# Mutating a nanobody against a Pseudonocardia histidine kinase

A tryptophan sat on a helix at the binding site, offering its broad indole ring to a binder. It belonged to the target, a histidine kinase from Pseudonocardia, whose sequence here may cover just one domain.

Target: MLAVGNYDGYFTMVNPAFCDALGWSAGELTSLPSWAFLHPDDQHRAVEIIEQTRFDDAGVSTGHVVRMLCRNGSYRWGRWNFRSFPDAELRYWSGTTLSDADSPDPGPPVLVGTWEWDISDNVLTWSDELYRMFDLPDQLPIDYQDFLGHIHPEERHIVDAGIQRSLQSGEEFSDDFRIVHENGRIRWIRAIARLVDEAGGDAQLMFGIAVDITERRERGLP

Starting nanobody: QVQLQESGGGLVQAGGSLRLSCKASGITSSNYFTTWYRQAPGKERELVALIDDDGTALTVDSVKGRFTISRDNVQNTVYLEMNNLKPEDTAVYYCNAFGLLEPENYWGQGTQVTVSS

Predicted starting complex, target first:
Amino acid sequence: MLAVGNYDGYFTMVNPAFCDALGWSAGELTSLPSWAFLHPDDQHRAVEIIEQTRFDDAGVSTGHVVRMLCRNGSYRWGRWNFRSFPDAELRYWSGTTLSDADSPDPGPPVLVGTWEWDISDNVLTWSDELYRMFDLPDQLPIDYQDFLGHIHPEERHIVDAGIQRSLQSGEEFSDDFRIVHENGRIRWIRAIARLVDEAGGDAQLMFGIAVDITERRERGLP
Amino acid sequence: QVQLQESGGGLVQAGGSLRLSCKASGITSSNYFTTWYRQAPGKERELVALIDDDGTALTVDSVKGRFTISRDNVQNTVYLEMNNLKPEDTAVYYCNAFGLLEPENYWGQGTQVTVSS
Repeated sequence: MLAVGNYDGYFTMVNPAFCDALGWSAGELTSLPSWAFLHPDDQHRAVEIIEQTRFDDAGVSTGHVVRMLCRNGSYRWGRWNFRSFPDAELRYWSGTTLSDADSPDPGPPVLVGTWEWDISDNVLTWSDELYRMFDLPDQLPIDYQDFLGHIHPEERHIVDAGIQRSLQSGEEFSDDFRIVHENGRIRWIRAIARLVDEAGGDAQLMFGIAVDITERRERGLP
Repeated sequence: QVQLQESGGGLVQAGGSLRLSCKASGITSSNYFTTWYRQAPGKERELVALIDDDGTALTVDSVKGRFTISRDNVQNTVYLEMNNLKPEDTAVYYCNAFGLLEPENYWGQGTQVTVSS
């Protein structure tokens, strides 16, 4: 489940996996503040965490386990991670549904990575989690062509085309794709990214969030 | 301190109608939600409908088209109009308020709705 939220607490974009998990349409999920879709016992904690991290842009906040309201009136456990982008007043959210056997114990954190792409200088800035996700040395200099080199050969053109469409249209990039580690190991990545213009309009940055969904796909989960 | 009081519950025959009221006191104007929940005997409490301070509302599928939530900001009252009532709608109905600026849940004491066949 992937989403973008504003600082007023509204989702401004949700992906199809989010809609399918709860049974709400995108129009319904964006019509009320996000915590309206939480169990009342989880609402207070959710608002506190969001407010405590309003100005934090240092990393991803992880392991937030909440009960989400489904359209049929039931609740489903979800584990959420987010990163705040204070300059844009946006939060990028990634979440997974937990199995019916899961307790409120969140289990081990889902690996969540973030990136910033300076398009004019062709410089990618990756979080430590993203380097781990790609099985690369921390702080290895990476440009856009280096990134594409890690995409599964069958999917490189599709991923590149999707990113180029996002740059041209200003619409968000959202896709699932395979990466290949140097040892040949394959991981599934779910990513969303958005183009953000800097003040003055001369430089363009793309910000994004990614999760490793390999285990979910191996279990047949969305 | 926020206090909520439900009223309008009672006994009604299937196909009938009731209007529940949730009157709030101590709300000092802030973005907040009012939510109707219900709890049948031996069951967990379930959400029925919610409305924000701007009047944007959602209802769950089981009551969609039969129940309507609305608000009167002058009287600080939220209503649940229940039409075409069924025996499975029998429950204690609770209102809840949750504020964005003071993130706390406030509960009413509940009102019984009984729908006879």

That tryptophan, W35, formed a patch with the target's Q43, H44 and V47, which the nanobody's CDR3 loop covered. CDR2 gathered around the target's L32, and framework residues reached the target's P40, L69 and R71. Numbering runs sequentially along each chain and follows no antibody scheme.

All structures and outcomes were computed predictions, with nothing measured. A script chose the mutations, and each variant was compared with the baseline, the best design up to that point.

## G99→V and L101→E

Making G99→V and L101→E together in CDR3 gave a variant that ranked higher and became the baseline. Neither position touched the target steadily, before or after. Nearby, the binder's L100 gained contact with target V47, and P103 reached target E48 but lost its backbone hydrogen bond to H44. The binder's F33 also left target L32.

Valine restricts a backbone more than glycine does, and glutamate suits solvent better than leucine. Either could have helped the loop settle, but their effects were not separated.

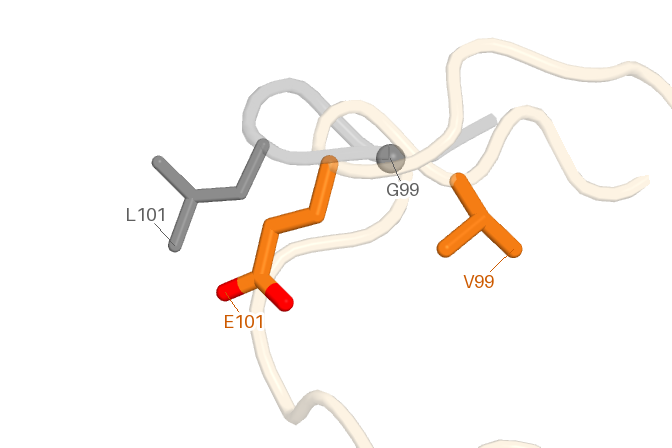
G99→V and L101→E, with old side chains gray and new ones orange; target residues, blue in close-ups, were too distant to draw. These views use one predicted model apiece and draw its polar contacts as dashes; the text counts only contacts that most of the models share.

## F33→W

F33→W, in CDR1, ranked lower and was dropped. The phenylalanine had rested against the target's A36, whereas tryptophan met the target's P33 and W35. The larger ring may have been unable to sit as snugly beside the small alanine.

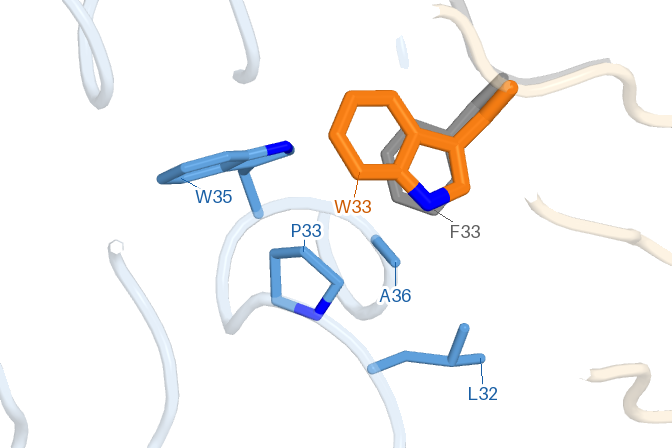
F33→W with target residues L32, P33, W35 and A36.

## L58→I

In CDR2, L58→I left the ranking about level, so leucine stayed. Isoleucine kept the contacts with the target's W24, L32 and F37 and lost the one with E28, while the binder's F33 picked up target W35. This hydrophobic cluster seemed to accept either branching pattern.

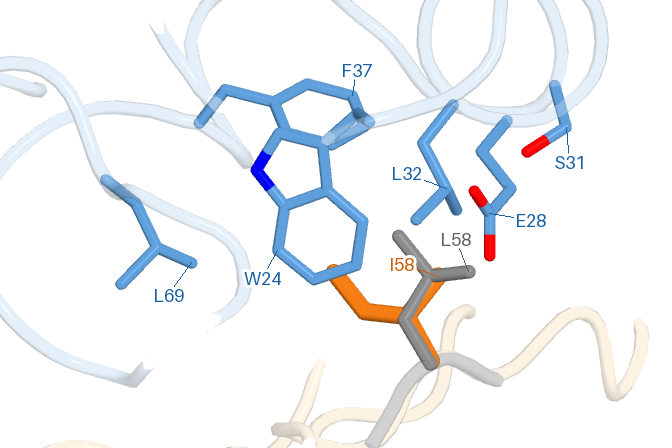
L58→I among the target's W24, E28, L32 and F37.

## L58→P

With L58→P, the design ranked far lower, and the baseline stood. Of leucine's target partners W24, E28, L32 and F37, proline retained only L32, though the binder's F33 gained target W35. Proline's compact ring probably could not reach across the cluster, and it may also have strained the backbone.

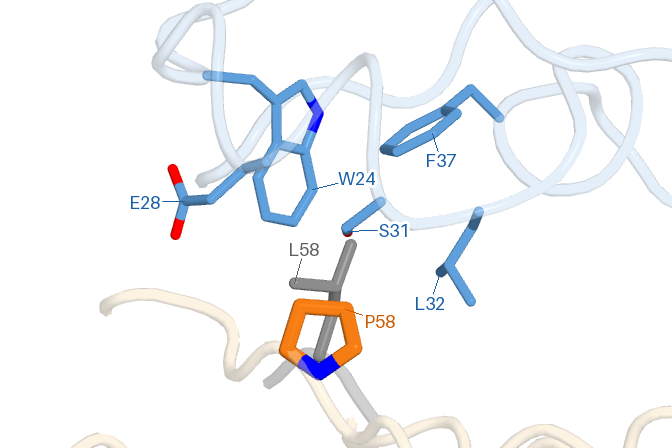
L58→P beside the target's W24, E28, L32 and F37.

## D52→T and P103→A

Pairing D52→T in CDR2 with P103→A in CDR3 made little difference to the rank, and neither was kept. Aspartate had leaned on the target's L32, while threonine only grazed L32 and P33. Alanine preserved proline's contacts with target H44 and V47, lost E48, and formed a backbone hydrogen bond to H44. Elsewhere in the binder, F98 lost target H44 and F33 gained target W35. The gains and losses may have cancelled.

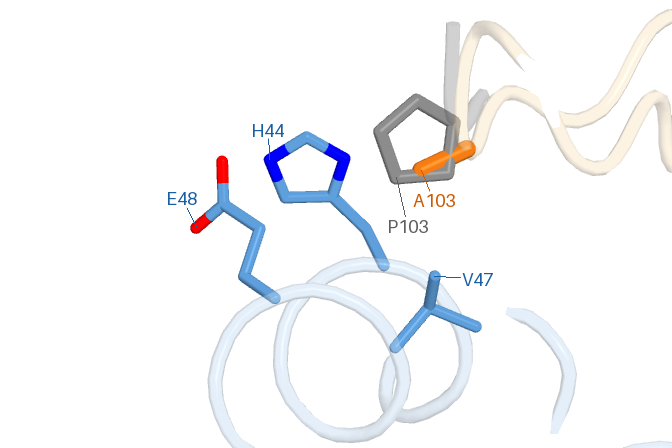
P103→A with the target's H44, V47 and E48.

## L100→P

The CDR3 mutation L100→P ranked higher and was carried forward. Leucine had touched the target's W35 and V47, but proline kept only W35, and the binder's N105 stopped resting against target P40. The contacts did not explain the gain. One possibility is that proline held the loop in a useful shape while still offering the indole a nonpolar surface.

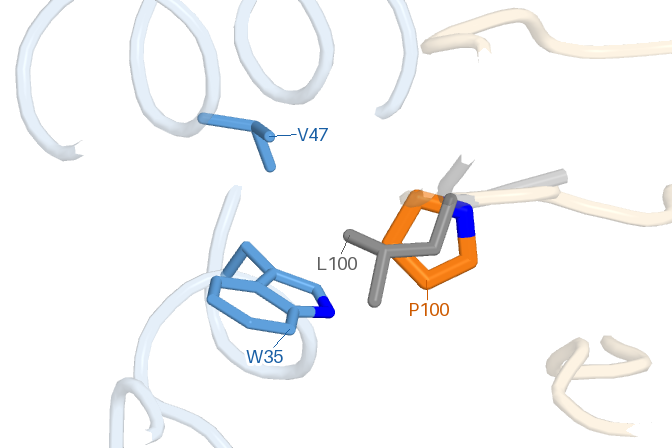
L100→P next to the target's W35 and V47.

## F33→W

Tried on this newer baseline, F33→W again ranked lower and was set aside. Both rings touched the target's P33, but tryptophan exchanged A36 for W35. Seeing the same exchange in two backgrounds strengthened the inference that the smaller ring fitted this spot better.

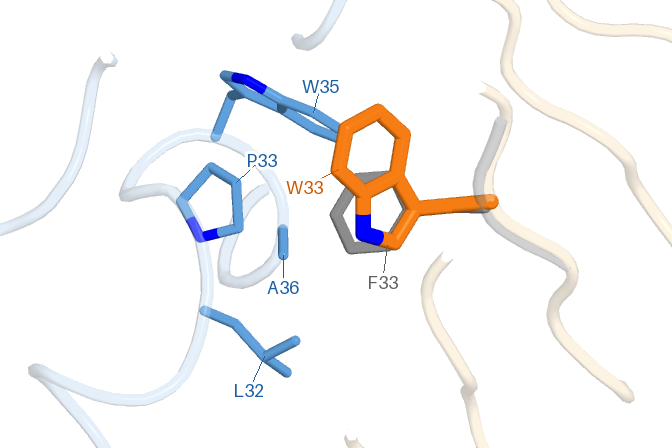
F33→W alongside the target's L32, P33, W35 and A36.

## T56→Y

T56→Y in CDR2 ranked about the same and was not adopted. Tyrosine lay against the target's S31 and L32 just as threonine had, and the binder's F33 gained target W35. The added ring found no new partner, which may be why its bulk brought no benefit.

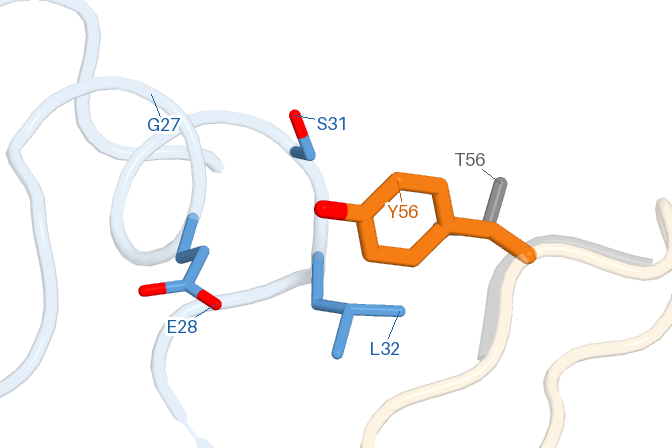
T56→Y near the target's G27, E28, S31 and L32.

## L58→W

The rank held roughly steady with L58→W, leaving the baseline unchanged. Tryptophan kept the target's W24 and reached R71, giving up E28, L32 and F37. In the binder's framework, V60 lost target G73, and D61 lost its backbone hydrogen bond and close packing with target R71. An indole can stack well on arginine, which perhaps offset those losses.

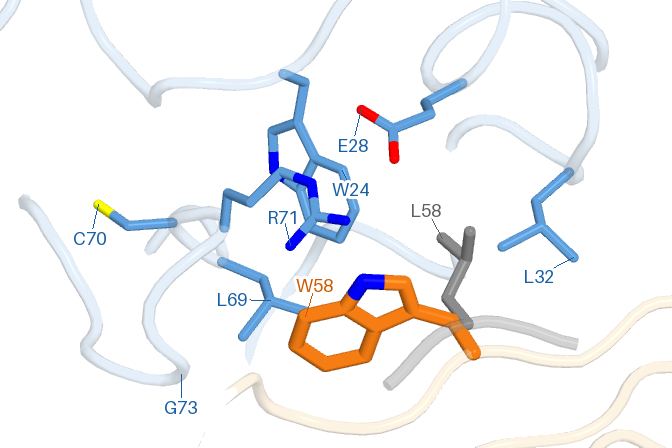
L58→W with the target's W24, E28, L32, R71 and G73.

## D52→E

D52→E came out about even with the baseline, so CDR2 kept its aspartate. The longer glutamate still touched the target's L32, added P33 and hydrogen-bonded to Y10, while the binder's F33 gained target W35. A surface hydrogen bond competes with water, so this one may have been worth little.

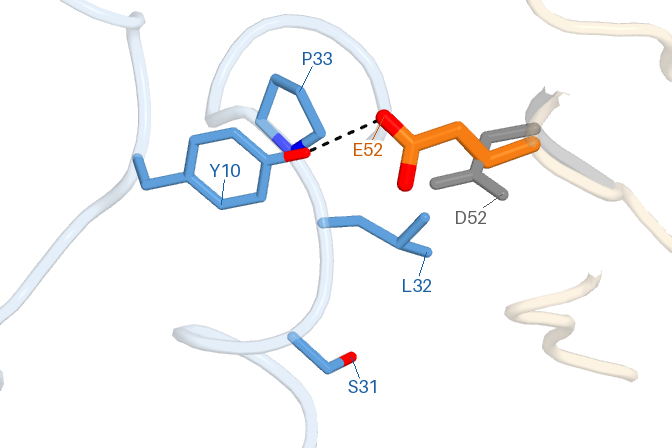
D52→E beside the target's Y10, S31, L32 and P33.

## L58→Y and P103→E

A variant combining L58→Y in CDR2 with P103→E in CDR3 ranked lower and was discarded. Tyrosine kept the target's W24, E28 and L32, lost F37, and hydrogen-bonded to S31. New hydrogen bonds also joined binder Y37 to target Y75 and binder T59 to target R71, and binder N105 settled back against target P40.

Glutamate at 103 kept target V47, lost H44, and put a negative charge near E48, which proline had simply rested against. Repulsion was a plausible cause of the drop, but neither mutation was tested alone.

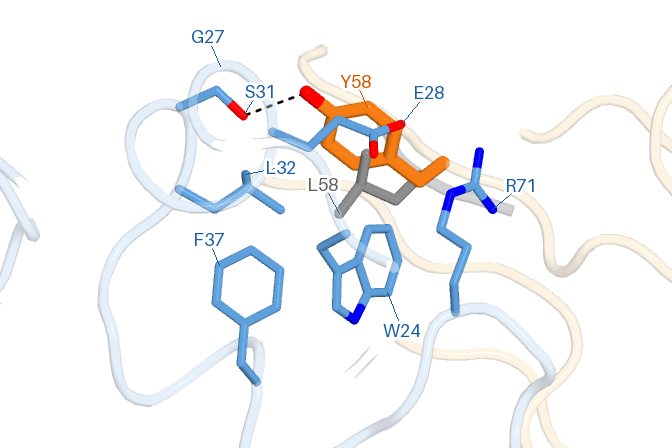
L58→Y among the target's W24, E28, S31, L32, F37 and R71.

## F98→Y

F98→Y, in CDR3, ranked far lower and was not kept. Tyrosine touched the same target residues as phenylalanine: W35, Q43, H44 and V47. Around it, the binder's F33 shifted from target A36 to W35, and P103 lost target E48. These modest changes hardly accounted for so large a fall. The added hydroxyl may have crowded the patch or been buried without a partner.

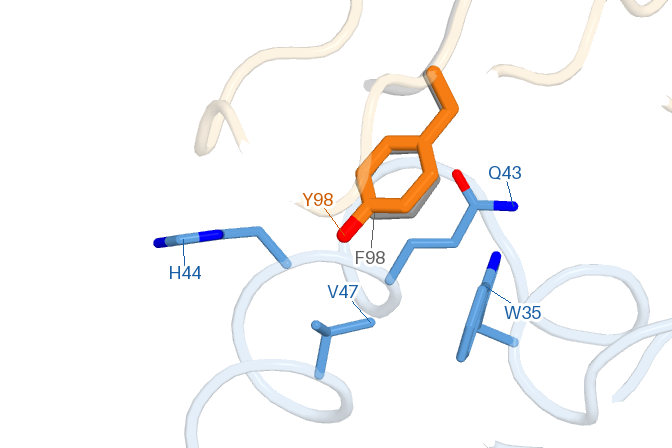
F98→Y against the target's W35, Q43, H44 and V47.

## F98→N

The F98→N variant also ranked far lower, so phenylalanine remained. Asparagine hydrogen-bonded to the target's Q43 but gave up all of the ring's packing, and the binder's P103 lost target V47 and E48. Binder F33 gained target W35, and E102 made a backbone hydrogen bond to target H44. A small polar side chain apparently could not replace the nonpolar surface lost here.

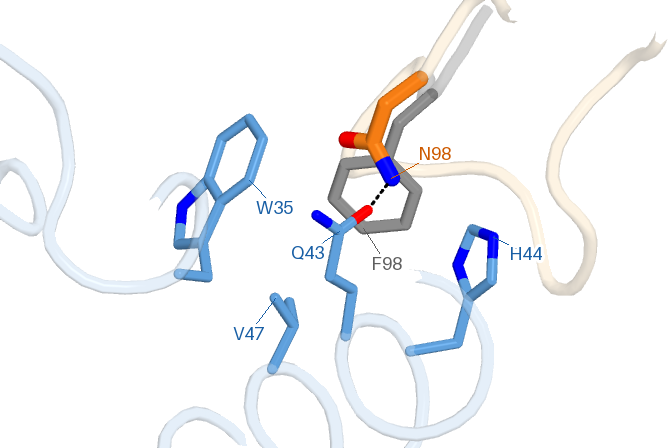
F98→N with the target's W35, Q43, H44 and V47.

## F98→W

Enlarging the ring with F98→W sent the design far lower in rank, and the baseline held. Tryptophan retained the target's W35, Q43 and V47 but lost H44, while the binder's P103 lost target E48. Together with the tyrosine result, this suggested little room for a rigid side chain larger than phenylalanine.

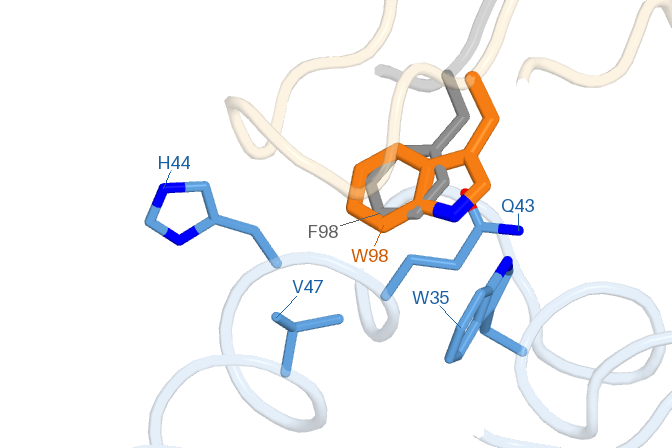
F98→W facing the target's W35, Q43, H44 and V47.

## F98→M

F98→M ranked higher and became the new baseline. Methionine kept the target's W35, Q43 and H44 and let go of V47. The binder's F33 gained target W35, and E102 formed a backbone hydrogen bond to target H44, while P103 drew back from target H44, V47 and E48.

The same F33 and E102 gains had appeared with asparagine, so they were unlikely to explain the result alone. More probably, methionine supplied the nonpolar surface that asparagine lacked and could flex into a fit that the rings could not.

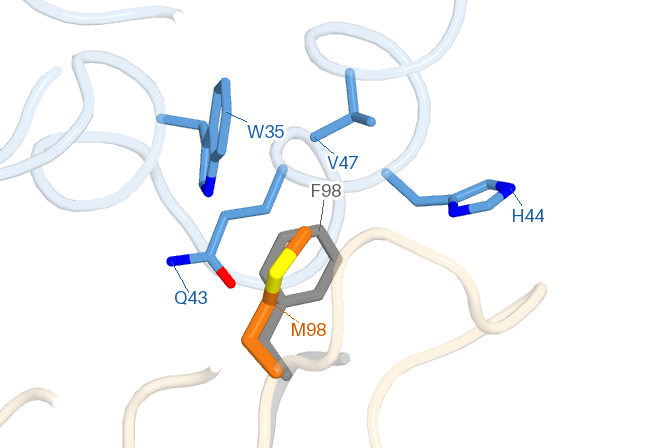
F98→M beside the target's W35, Q43, H44 and V47.

## P100→L and P103→A

Replacing both CDR3 prolines, through P100→L and P103→A, left the design ranked far lower, and both prolines stayed. Leucine touched the target's W35 as proline had. Alanine met target V47, whereas P103 had only brushed H44. The binder lost the hydrogen bonds from E102 to target H44 and from N105 to target Q43.

A looser loop would fit the earlier benefit of proline at 100, although this variant could not show how much each mutation cost.

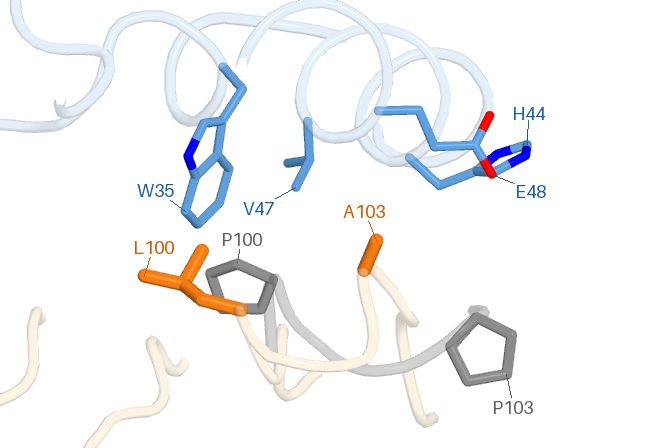
P100→L and P103→A with the target's W35, H44, V47 and E48.

## L50→P

L50→P in CDR2 ranked far lower and was rejected. Both side chains touched the target's L32, and the binder's M98 gained target V47, so the contacts offered no explanation. This position normally lies in a β-strand in nanobodies, where proline's missing amide hydrogen and restricted backbone may have disturbed the fold.

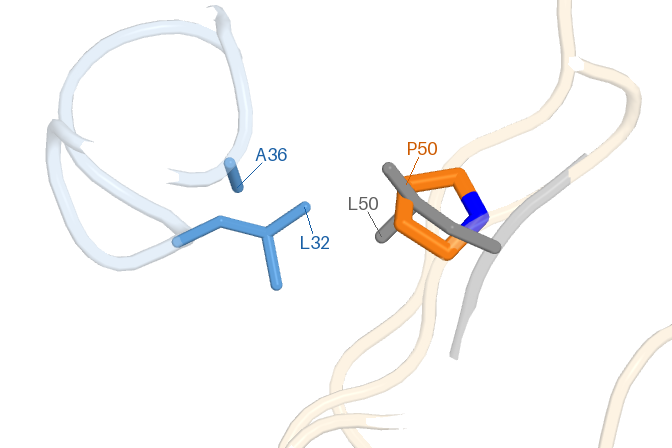
L50→P near the target's L32 and A36.

## The resulting design

The best design overall was the F98→M variant, which also carried G99→V, L100→P and L101→E. It ranked far higher than the start, and its interface was predicted with confidence.

Final nanobody: QVQLQESGGGLVQAGGSLRLSCKASGITSSNYFTTWYRQAPGKERELVALIDDDGTALTVDSVKGRFTISRDNVQNTVYLEMNNLKPEDTAVYYCNAMVPEEPENYWGQGTQVTVSS

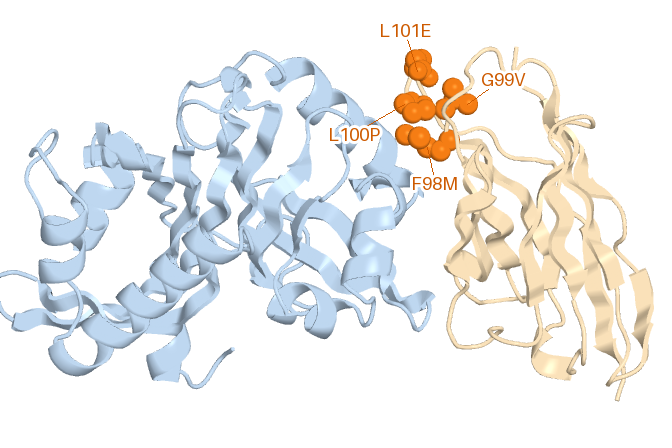
The final complex, with the target pale blue, the binder pale orange and side chains that differ from the start as orange spheres.

## What this target wants from a binder

At the target's W35, Q43 and H44, the predictions favored a nonpolar side chain of moderate size at binder position 98, with methionine ahead of phenylalanine. They also favored proline at 100 against target W35, and phenylalanine over tryptophan at 33 beside target A36. The binder's V99 and E101 were supported only as a pair, and E102 and N105 supplied hydrogen bonds in the final model.

Around the target's W24, L32 and F37, the predictions favored a hydrophobic residue with enough reach at binder position 58, where leucine, isoleucine and tryptophan ranked alike. The binder's L50, D52 and T56 surrounded target L32, and larger side chains at 52 or 56 added nothing clear. In the framework, Y37 and W107 met target P40 and D61 formed a salt bridge with target R71, though none of these was mutated to test its worth.

The predictions disfavored proline at binder positions 50 and 58, and tyrosine, tryptophan or asparagine at 98. They also argued against removing both CDR3 prolines and, less certainly, against placing a negative charge near the target's E48.